# Antibody Recognition of a Bacteroidota HEPN Domain Protein

The starting design was an antibody Fv set against a largely helical surface of a HEPN domain-containing protein from Bacteroidota. All structures and outcomes here came from a predictive model rather than from experiment, and real binding may differ.

Target: MSKKKIHGERNAQLSASLTEGQVYYDWAVTTAFYAAIHFVEDKVLPCELNGKDCKNIGEVRKAYNTRGRHEARERLVGDHLAGVASQYKWLDDRSRYSRYVTYKVSSAEASKANQYVREIFEYCYSQ

Starting design: VH: EVQLVQSGAEVKKPGESLKISCKGSGYKFKFYAIGWVRQMPGKGLEWMGIIDPNWNLLRYSPSFQGQVTISADKSITTAYLQWSSLKASDTAMYYCARELKASPTALAHWGQGTLVTVSS VL: DIVMTQTPLSSPVTLGQPASISCRSSQSLLDGSGTTQLYWLQQRPGQPPRLLIYEASNRFSGVPDRFSGSGAGTDFTLKISRVEAEDVGVYYCMQGLEDPFTFGGGTKVEIK

Backbone model:
Amino acid sequence: MSKKKIHGERNAQLSASLTEGQVYYDWAVTTAFYAAIHFVEDKVLPCELNGKDCKNIGEVRKAYNTRGRHEARERLVGDHLAGVASQYKWLDDRSRYSRYVTYKVSSAEASKANQYVREIFEYCYSQ
Amino acid sequence: EVQLVQSGAEVKKPGESLKISCKGSGYKFKFYAIGWVRQMPGKGLEWMGIIDPNWNLLRYSPSFQGQVTISADKSITTAYLQWSSLKASDTAMYYCARELKASPTALAHWGQGTLVTVSS
Amino acid sequence: DIVMTQTPLSSPVTLGQPASISCRSSQSLLDGSGTTQLYWLQQRPGQPPRLLIYEASNRFSGVPDRFSGSGAGTDFTLKISRVEAEDVGVYYCMQGLEDPFTFGGGTKVEIK
């Protein structure tokens, strides 16, 4: 089992525990997104982009010529994991809103985050 | 096709224990939450709680916290609802329902129900 | 807890005529991602509940197009454009925004 898979699973477990606690849904969504980050990177990297071997997200950013790692990862997911691209984008967007716009996150949103991380996990490891 | 098959009707006395089951098939059991819903005779629906088998996520309605135990066994794709000591007021129909993929808080796939009758 | 109030309690309807069921929540059901967490269920006599509408207006798979959901915020409506004999039963709204999920009291649709 890769270190990234283990790290992703630890974040997914924390997200589930926070959701069960029924209080810190903002952190439940945030940790679900970080789990997704680890799963998608574990599944896709290393990869070849534009004739170059990319071993990490920093090298993917350079290969795509994006301004940041988050944009690079979103594109990487869209290009290599299309079946879960919408789930990944939702987690990214909602995690950002819970950190920068509002801490008030509903049980419905935490539930959706947990569902989406399950779908991403399944897509990455059951194919 | 998604199917939830519940255990059969039960007739019990106050103070007895009971564990009813909900067996899921036609999907990857561990990846979808199962909720439990009570319907008292002639009454509406009450959400009791939910279990996500993969992450061991378990949430109860405050009305049912400490009154029932929700659990699951992934190896036989079965969720459970259980009482340690039944009361006459536990007489009701109990449904399990699986979440909808498109809308995770929706209860889309329902079991046929388990009638529990508790009387002296 | 979010209180869900349904009206009417009973809706006797002539076959082929429309029925309209109202549901009001004690707070907005719009979540922070722009999704309205309101659901409609049908319970035919002697049967388990059946999902009709999810997220206020989306028909679930296999639900006839005579069923439609509308509304936003705190006020929601389920409409049956032409009531058929098989539509007899009790209809519930449910919110899935916050724990505990809660149901309306039900509206009995029956043929007069």
């Amino acid at each position: 089992m890769s270190k990234k898979k283990i790290h992703g699973e630890r974040n997914a477990q924390l997200s589930a525990s926070l959701t069960e606690g029924q209080v810190y849904y903002d952190w439940a969504v945030t940790t679900a997104f970080y789990a997704a980050i680890h799963f998608v990177e574990d599944k896709v990297l290393p990869c070849e982009l534009n004739g170059k071997d990319c071993k990490n997200i920093g090298e993917v950013r350079k290969a795509y010529n994006t301004r940041g790692r988050h944009e690079a990862r979103e594109r990487l997911v869209g290009d290599h994991l299309a079946g879960v691209a919408s789930q990944y984008k939702w987690l990214d967007d909602r995690s950002r809103y819970s950190r920068y716009v509002t801490y008030k996150v509903s049980s419905a949103e935490a539930s959706k985050a947990n569902q989406y991380v399950r779908e991403i996990f399944e897509y990455c490891y059951s194919q | 096709e998604v199917q939830l098959v519940q255990s059969g009707a039960e007739v019990k006395k106050p103070g007895e224990s009971l564990k009813i089951s909900c067996k899921g098939s036609g999907y990857k059991f561990k990846f979808y939450a199962i909720g439990w819903v009570r319907q008292m005779p002639g009454k509406g629906l009450e959400w009791m709680g939910i279990i996500d088998p993969n992450w061991n996520l378990l949430r109860y309605s405050p009305s049912f916290q400490g009154q029932v135990t929700i659990s699951a066994d992934k190896s036989i794709t079965t969720a459970y609802l259980q009482w340690s000591s039944l009361k006459a007021s536990d007489t009701a129909m109990y449904y399990c329902a699986r979440e909808l993929k498109a809308s995770p808080t929706a209860l889309a796939h329902w079991g046929q129900g388990t009638l529990v009758t508790v009387s002296s | 807890d979010i209180v869900m109030t349904q009206t009417p309690l009973s809706s006797p309807v002539t076959l082929g005529q429309p029925a309209s069921i109202s549901c009001r929540s004690s707070q907005s059901l719009l979540d922070g991602s722009g999704t309205t967490q309101l659901y409609w269920l049908q319970q035919r006599p002697g049967q388990p509940p059946r999902l009709l509408i999810y997220e206020a207006s989306n028909r679930f798979s296999g639900v006839p197009d005579r069923f439609s959901g509308s509304g936003a915020g705190t006020d929601f409506t389920l409409k049956i454009s032409r009531v058929e004999a098989e539509d007899v039963g009790v209809y519930y709204c449910m919110q899935g925004l916050e724990d505990p999920f809660t149901f309306g009291g039900g509206t009995k649709v029956e043929i007069k």

Binder residues are marked VH or VL and numbered sequentially along each chain, not by an antibody scheme. VH D52 and E99 formed salt bridges with target R118, while VH W55 and L57 lay against the helix bearing target A16. The VL loops met target S106 to E109, where a loop enters a helix, and also reached target W90 and R94. Each variant was built on the current lead, initially this design, and compared with it.

## 1. VH N54F

VH N54, in CDR-H2, only grazed target R118. With phenylalanine there, the variant was superior by the score and became the current lead. The ring rested against target R118 and F121, so a larger, nonpolar side chain probably covered surface that asparagine had left open.

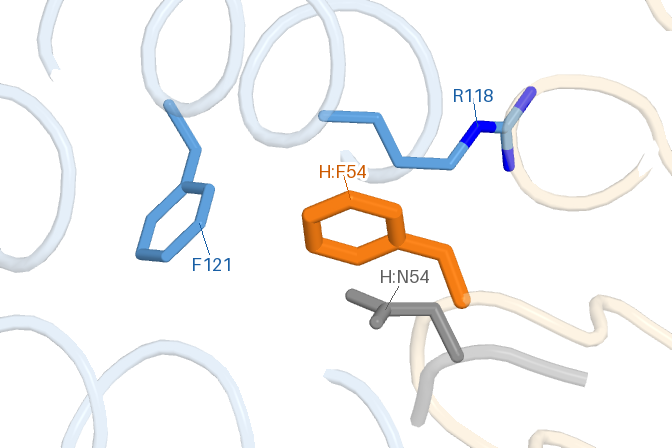
VH N54F is shown with the old side chain in gray, the new one in orange, and target R118 and F121 in blue. Here and below, any dashes link polar atoms that lie close in one sampled model; the discussion ignores those that don't recur across predictions.

## 2. VL D31N

In CDR-L1, VL D31 lay against target E109, placing like charges close together. The change to neutral asparagine gave a variant expected to be a much weaker binder, and it was dropped. Asparagine still touched target E109. VL E98 lost its hydrogen bond to the target S107 backbone, while the backbones of VL L97 and D99 gained bonds to that residue. These shifts did not readily explain so large a penalty for removing an apparent repulsion.

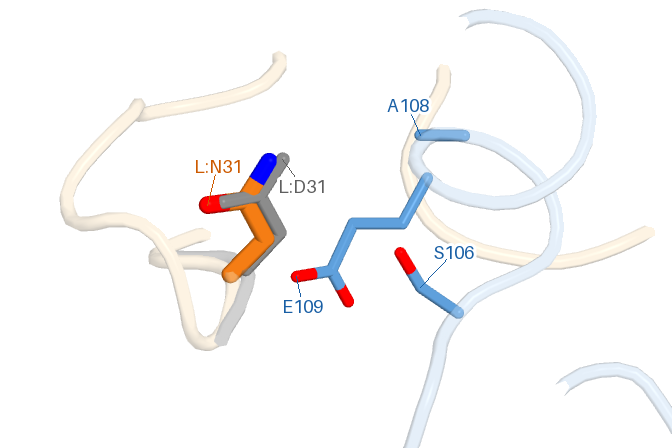
VL D31N is shown beside target S106, A108 and E109.

## 3. VL L97E

VL L97, in CDR-L3, leaned on target S106 and made backbone-to-backbone hydrogen bonds with target S107 and A108. Glutamate in its place was inferior by the score, so leucine stayed. The contact with target S106 and the bond to A108 survived, but the bond to S107 did not. VL E98 also lost its bond to target S107, although the VL D99 backbone gained one. A charged side chain may have supported this loop arrangement less well than leucine.

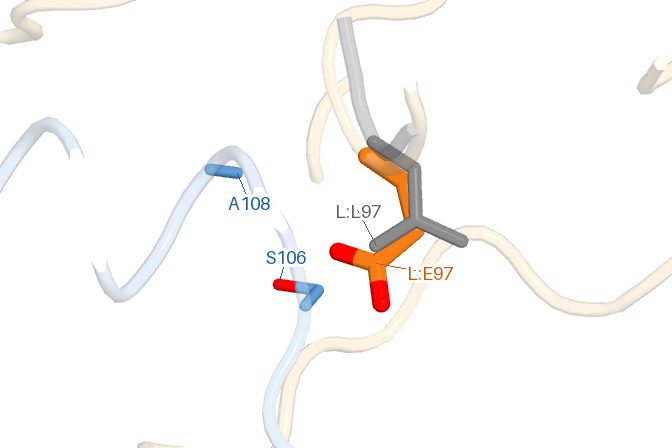
VL L97E appears with target S106 and A108.

## 4. VL L97I

The same leucine over target S106 was changed to its isomer, isoleucine. This variant was expected to be a weaker binder and was set aside. Isoleucine preserved leucine's contacts and added a backbone bond to target S107, and the VL S33 backbone bonded to target E109. However, VL E98 again lost its hold on the target S107 backbone. Nonpolar character was apparently not enough, perhaps because branching next to the main chain altered the loop's fit.

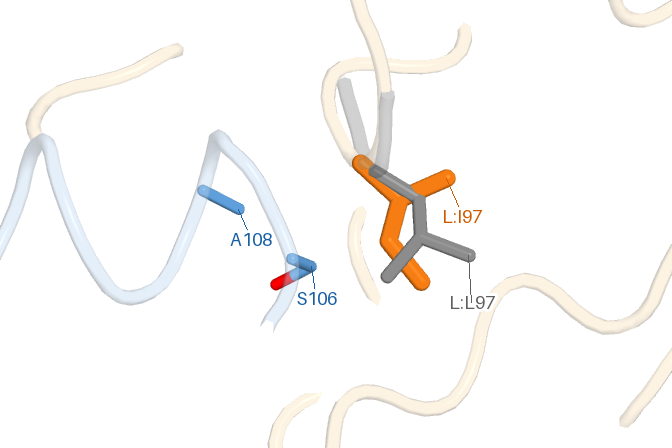
VL L97I is drawn next to target S106 and A108.

## 5. VL L97F

Phenylalanine next replaced VL L97, where the binder backbone paired with target S107 and A108. By the score the result was far inferior, and the current lead stood. The new residue touched target S106 but lacked the bond to A108. VL D31 and G32 found new partners in target S106 and K104, respectively, while VH D52, W55 and L57 each lost packing. The bulky ring may have shifted the whole Fv, consistent with a site suited to leucine's particular shape.

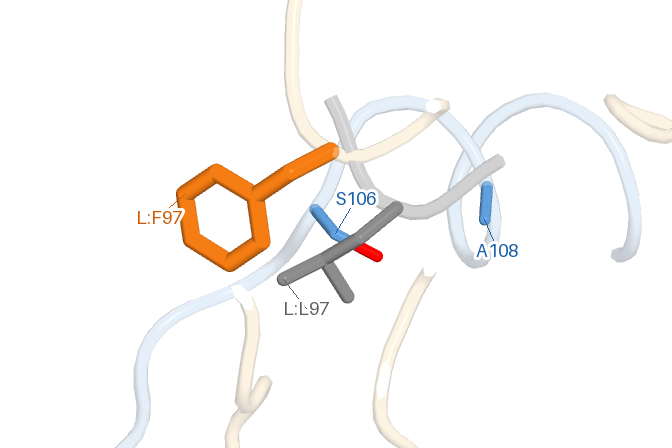
VL L97F is shown with target S106 and A108.

## 6. VH F31L

VH F31, in CDR-H1, lay against target E122 and bonded through its backbone to target R118. The leucine variant was expected to be a stronger binder, and the change joined VH N54F in the current lead. Leucine kept those contacts, and neighboring VH K30 gained a salt bridge with target E122. The smaller side chain may have helped indirectly, by leaving room for its neighbor to reach the glutamate.

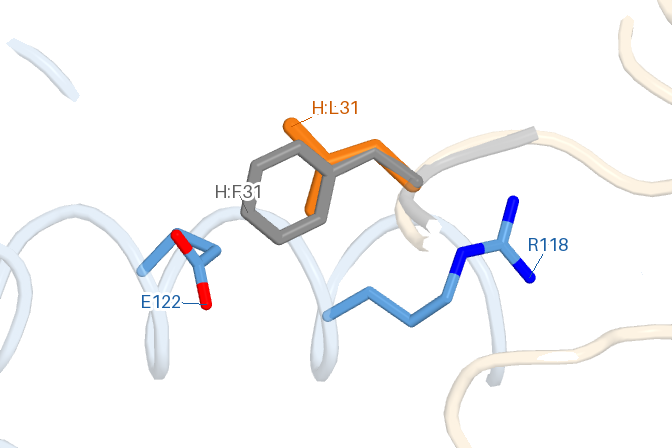
VH F31L appears beside target R118 and E122.

## 7. VH L57S/L58I

In CDR-H2, VH L57 covered target A16, T19 and E20, whereas VH L58 only skimmed target E20. Changed together to serine and isoleucine, they gave a variant superior by the score, which became the current lead.

Serine stayed against target A16 and hydrogen-bonded to its backbone, while isoleucine remained marginal. VH W55 gained a backbone bond to target Q13 but lost its packing with target V117 and R118, and VH K101 lost a backbone bond to target Q115. A small polar residue may have let the loop settle closer to the helix, but neither change was tested alone, so the credit belonged to the pair.

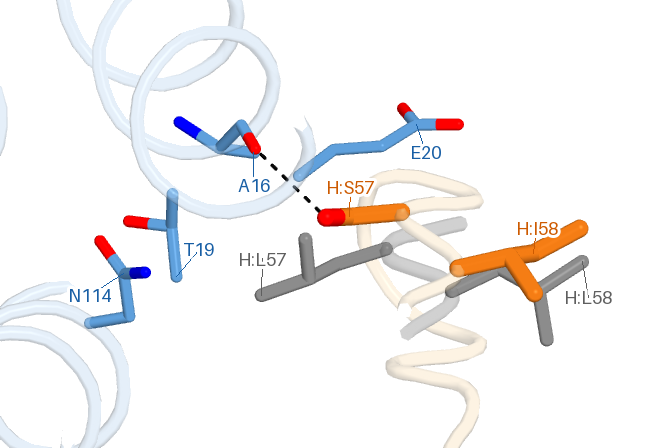
VH L57S/L58I is shown with target A16, T19, E20 and N114.

## 8. VH S57Y

The new VH S57, bonded to the backbone of target A16, was changed to tyrosine. A weaker binder was expected, and serine was retained. The ring spread over target Q13, A16, S17 and E20, and the VH I58 backbone bonded to target E20. Serine's hydrogen bond disappeared, as did the one between VH W55 and target Q13. Broader contact apparently did not make up for that close polar fit.

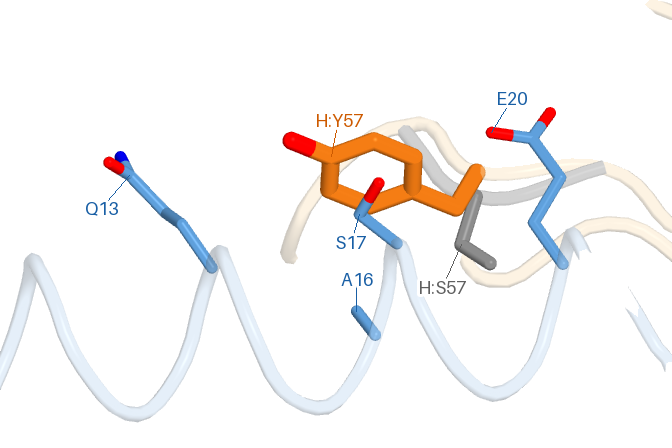
VH S57Y is drawn with target Q13, A16, S17 and E20.

## 9. VL D99S

VL D99, in CDR-L3, hydrogen-bonded to target Q22 and S107. Serine left the score about level and was not adopted. It still bonded to target Q22 and reached S107 through its backbone. VH R59 lost its bond to target S107, but VL E98 gained one and VL F101 came into contact there. These exchanges seemed to balance, suggesting that the negative charge was dispensable.

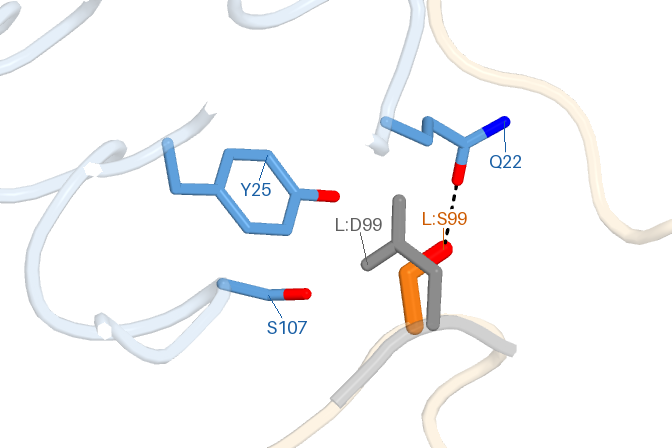
VL D99S appears with target Q22, Y25 and S107.

## 10. VH F54M

By this stage VH F54 rested against target R118, F121 and E122. With methionine instead, the variant was expected to bind about equally well, and the current lead kept phenylalanine. Methionine touched target R118 and F121 but not E122, and VH W55 also reached target F121. Taken with the earlier asparagine, this suggested that nonpolar bulk mattered more here than aromaticity.

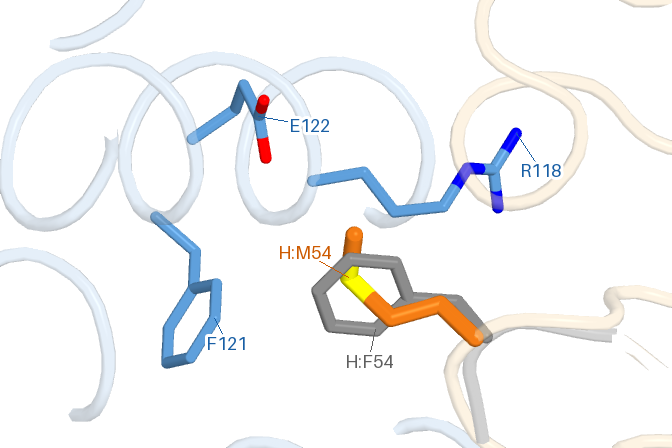
VH F54M is shown beside target R118, F121 and E122.

## 11. VL S33K/E98Q

VL S33, in CDR-L1, touched target W90, while VL E98, in CDR-L3, lay against target S106 and bonded to the S107 backbone. The variant carrying lysine and glutamine at these positions was inferior by the score, and neither change was kept.

Lysine left target W90 to form a salt bridge with D93 and lie along R94 and Y97. Glutamine kept the contact with target S106 but not the bond to S107. Bonds from VL G32 to target E109 and from VH R59 to target S107 also vanished, although the VL L97 and D99 backbones gained bonds to the latter. The losses may have outweighed the new salt bridge, but the cost could not be assigned to either change.

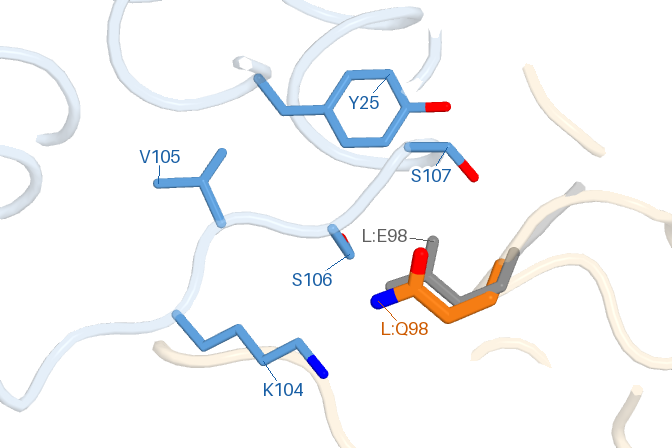
VL E98Q is drawn with target Y25, K104, V105, S106 and S107.

## 12. VL S33G

VL S33 was next changed alone to glycine, removing its side chain beside target W90. Predicted binding was essentially unchanged, and the current lead remained. Glycine made only glancing contact with target R94 and E109, which suggested that touching W90 had contributed little.

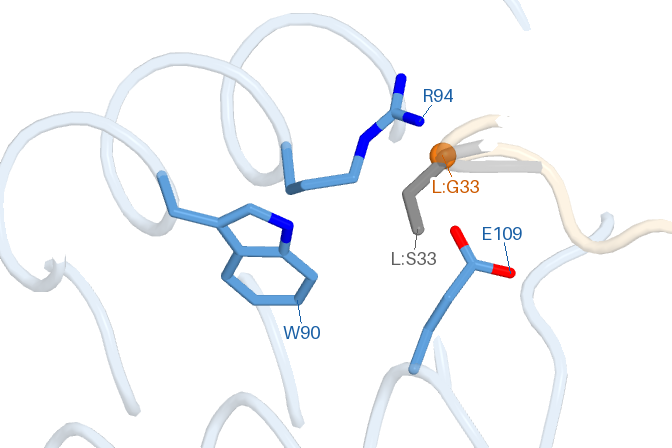
VL S33G appears beside target W90, R94 and E109.

## 13. VL G32H

VL G32, in CDR-L1, used its backbone to hydrogen-bond with target R94 and E109. Histidine was comparable by the score and was not carried forward. Those bonds persisted, the new residue touched target T102 and bonded to the K104 backbone, and the VL S33 backbone bonded to target E109. The position seemed to work mainly through its main chain, with room for a side chain that added no clear benefit.

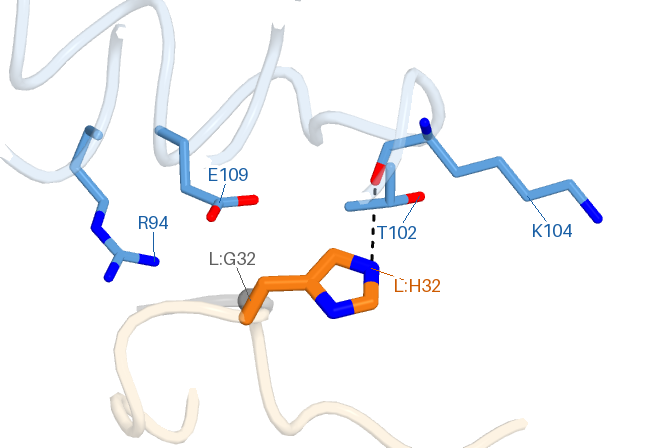
VL G32H is shown with target R94, T102, K104 and E109.

## 14. VH R59Y

VH R59, in CDR-H2, stretched along target T19, E20 and Q22 and hydrogen-bonded to target S107. Changing it to tyrosine was expected to give a much weaker binder, so arginine stayed.

Tyrosine engaged only target Q22, by packing and a hydrogen bond. VH Y60 lost its backbone bond to target Q22, VL E98 lost its bond to target S107, and VL S33 left target W90. New contacts from VL D99 to target Q22 and Y25, and from VL S33 to target E109, did not compensate. Arginine's flexible reach, and its positive charge near target E20, probably suited this site better than a rigid ring.

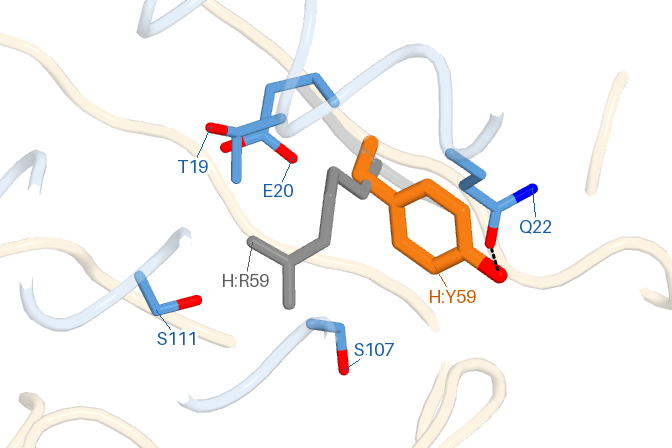
VH R59Y is drawn with target T19, E20, Q22, S107 and S111.

## 15. VH K30Y

VH K30, in CDR-H1, formed a salt bridge with target E122. The tyrosine variant roughly matched the current lead by the score and did not replace it. Tyrosine lay against target E122 and hydrogen-bonded to it, apparently an adequate substitute for the charge pair.

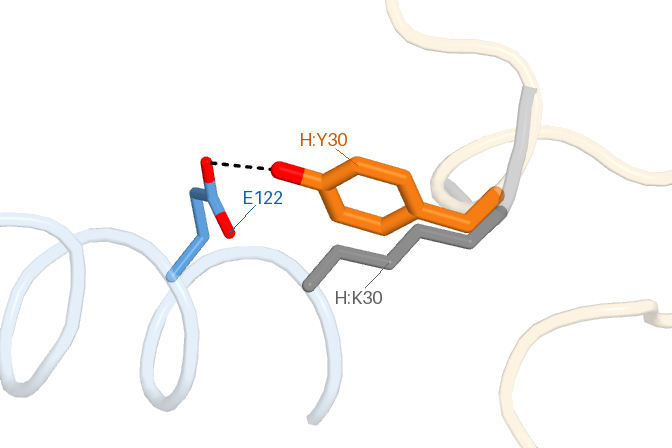
VH K30Y appears beside target E122.

## What the target wanted from a binder

The best design overall was variant 7, which carried VH F31L/N54F/L57S/L58I and an unchanged VL. It was far superior to the start by the score, and its interface was predicted with confidence.

Final design: VH: EVQLVQSGAEVKKPGESLKISCKGSGYKFKLYAIGWVRQMPGKGLEWMGIIDPFWNSIRYSPSFQGQVTISADKSITTAYLQWSSLKASDTAMYYCARELKASPTALAHWGQGTLVTVSS VL: DIVMTQTPLSSPVTLGQPASISCRSSQSLLDGSGTTQLYWLQQRPGQPPRLLIYEASNRFSGVPDRFSGSGAGTDFTLKISRVEAEDVGVYYCMQGLEDPFTFGGGTKVEIK

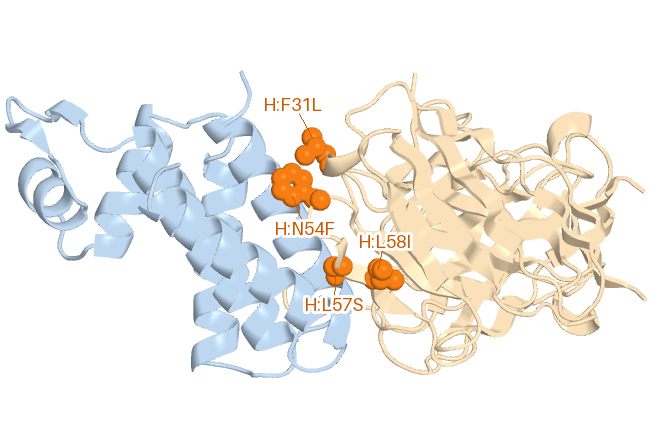
The whole final complex is shown with the target in pale blue, the binder in pale orange, and side chains that differ from the start as orange spheres.

Along target R118 to E122, the predictions favored a sizeable nonpolar residue at VH 54, either phenylalanine or methionine. They preferred leucine to phenylalanine at VH 31 and accepted lysine or tyrosine at VH 30 as a partner for target E122. The salt bridges from VH D52 and E99 to target R118 remained in the final design, though neither position was varied.

Along target A16 to Q22, they favored a small hydrogen-bonding serine at VH 57, paired with isoleucine at VH 58, and arginine at VH 59. Near target S106 to E109, they favored keeping VL L97 and D31, despite the latter's nearby like charge. Every variant that lost the bond from VL E98 to the target S107 backbone was inferior, although other contacts always shifted too. VL 32, 33 and 99 each tolerated a single change.

The changes to avoid, by these predictions, were aromatic rings at VH 57, VH 59 and VL 97, glutamate at VL 97, the pair VL S33K/E98Q, and even the conservative VL D31N and L97I. Fit appeared to matter more than simply adding contacts.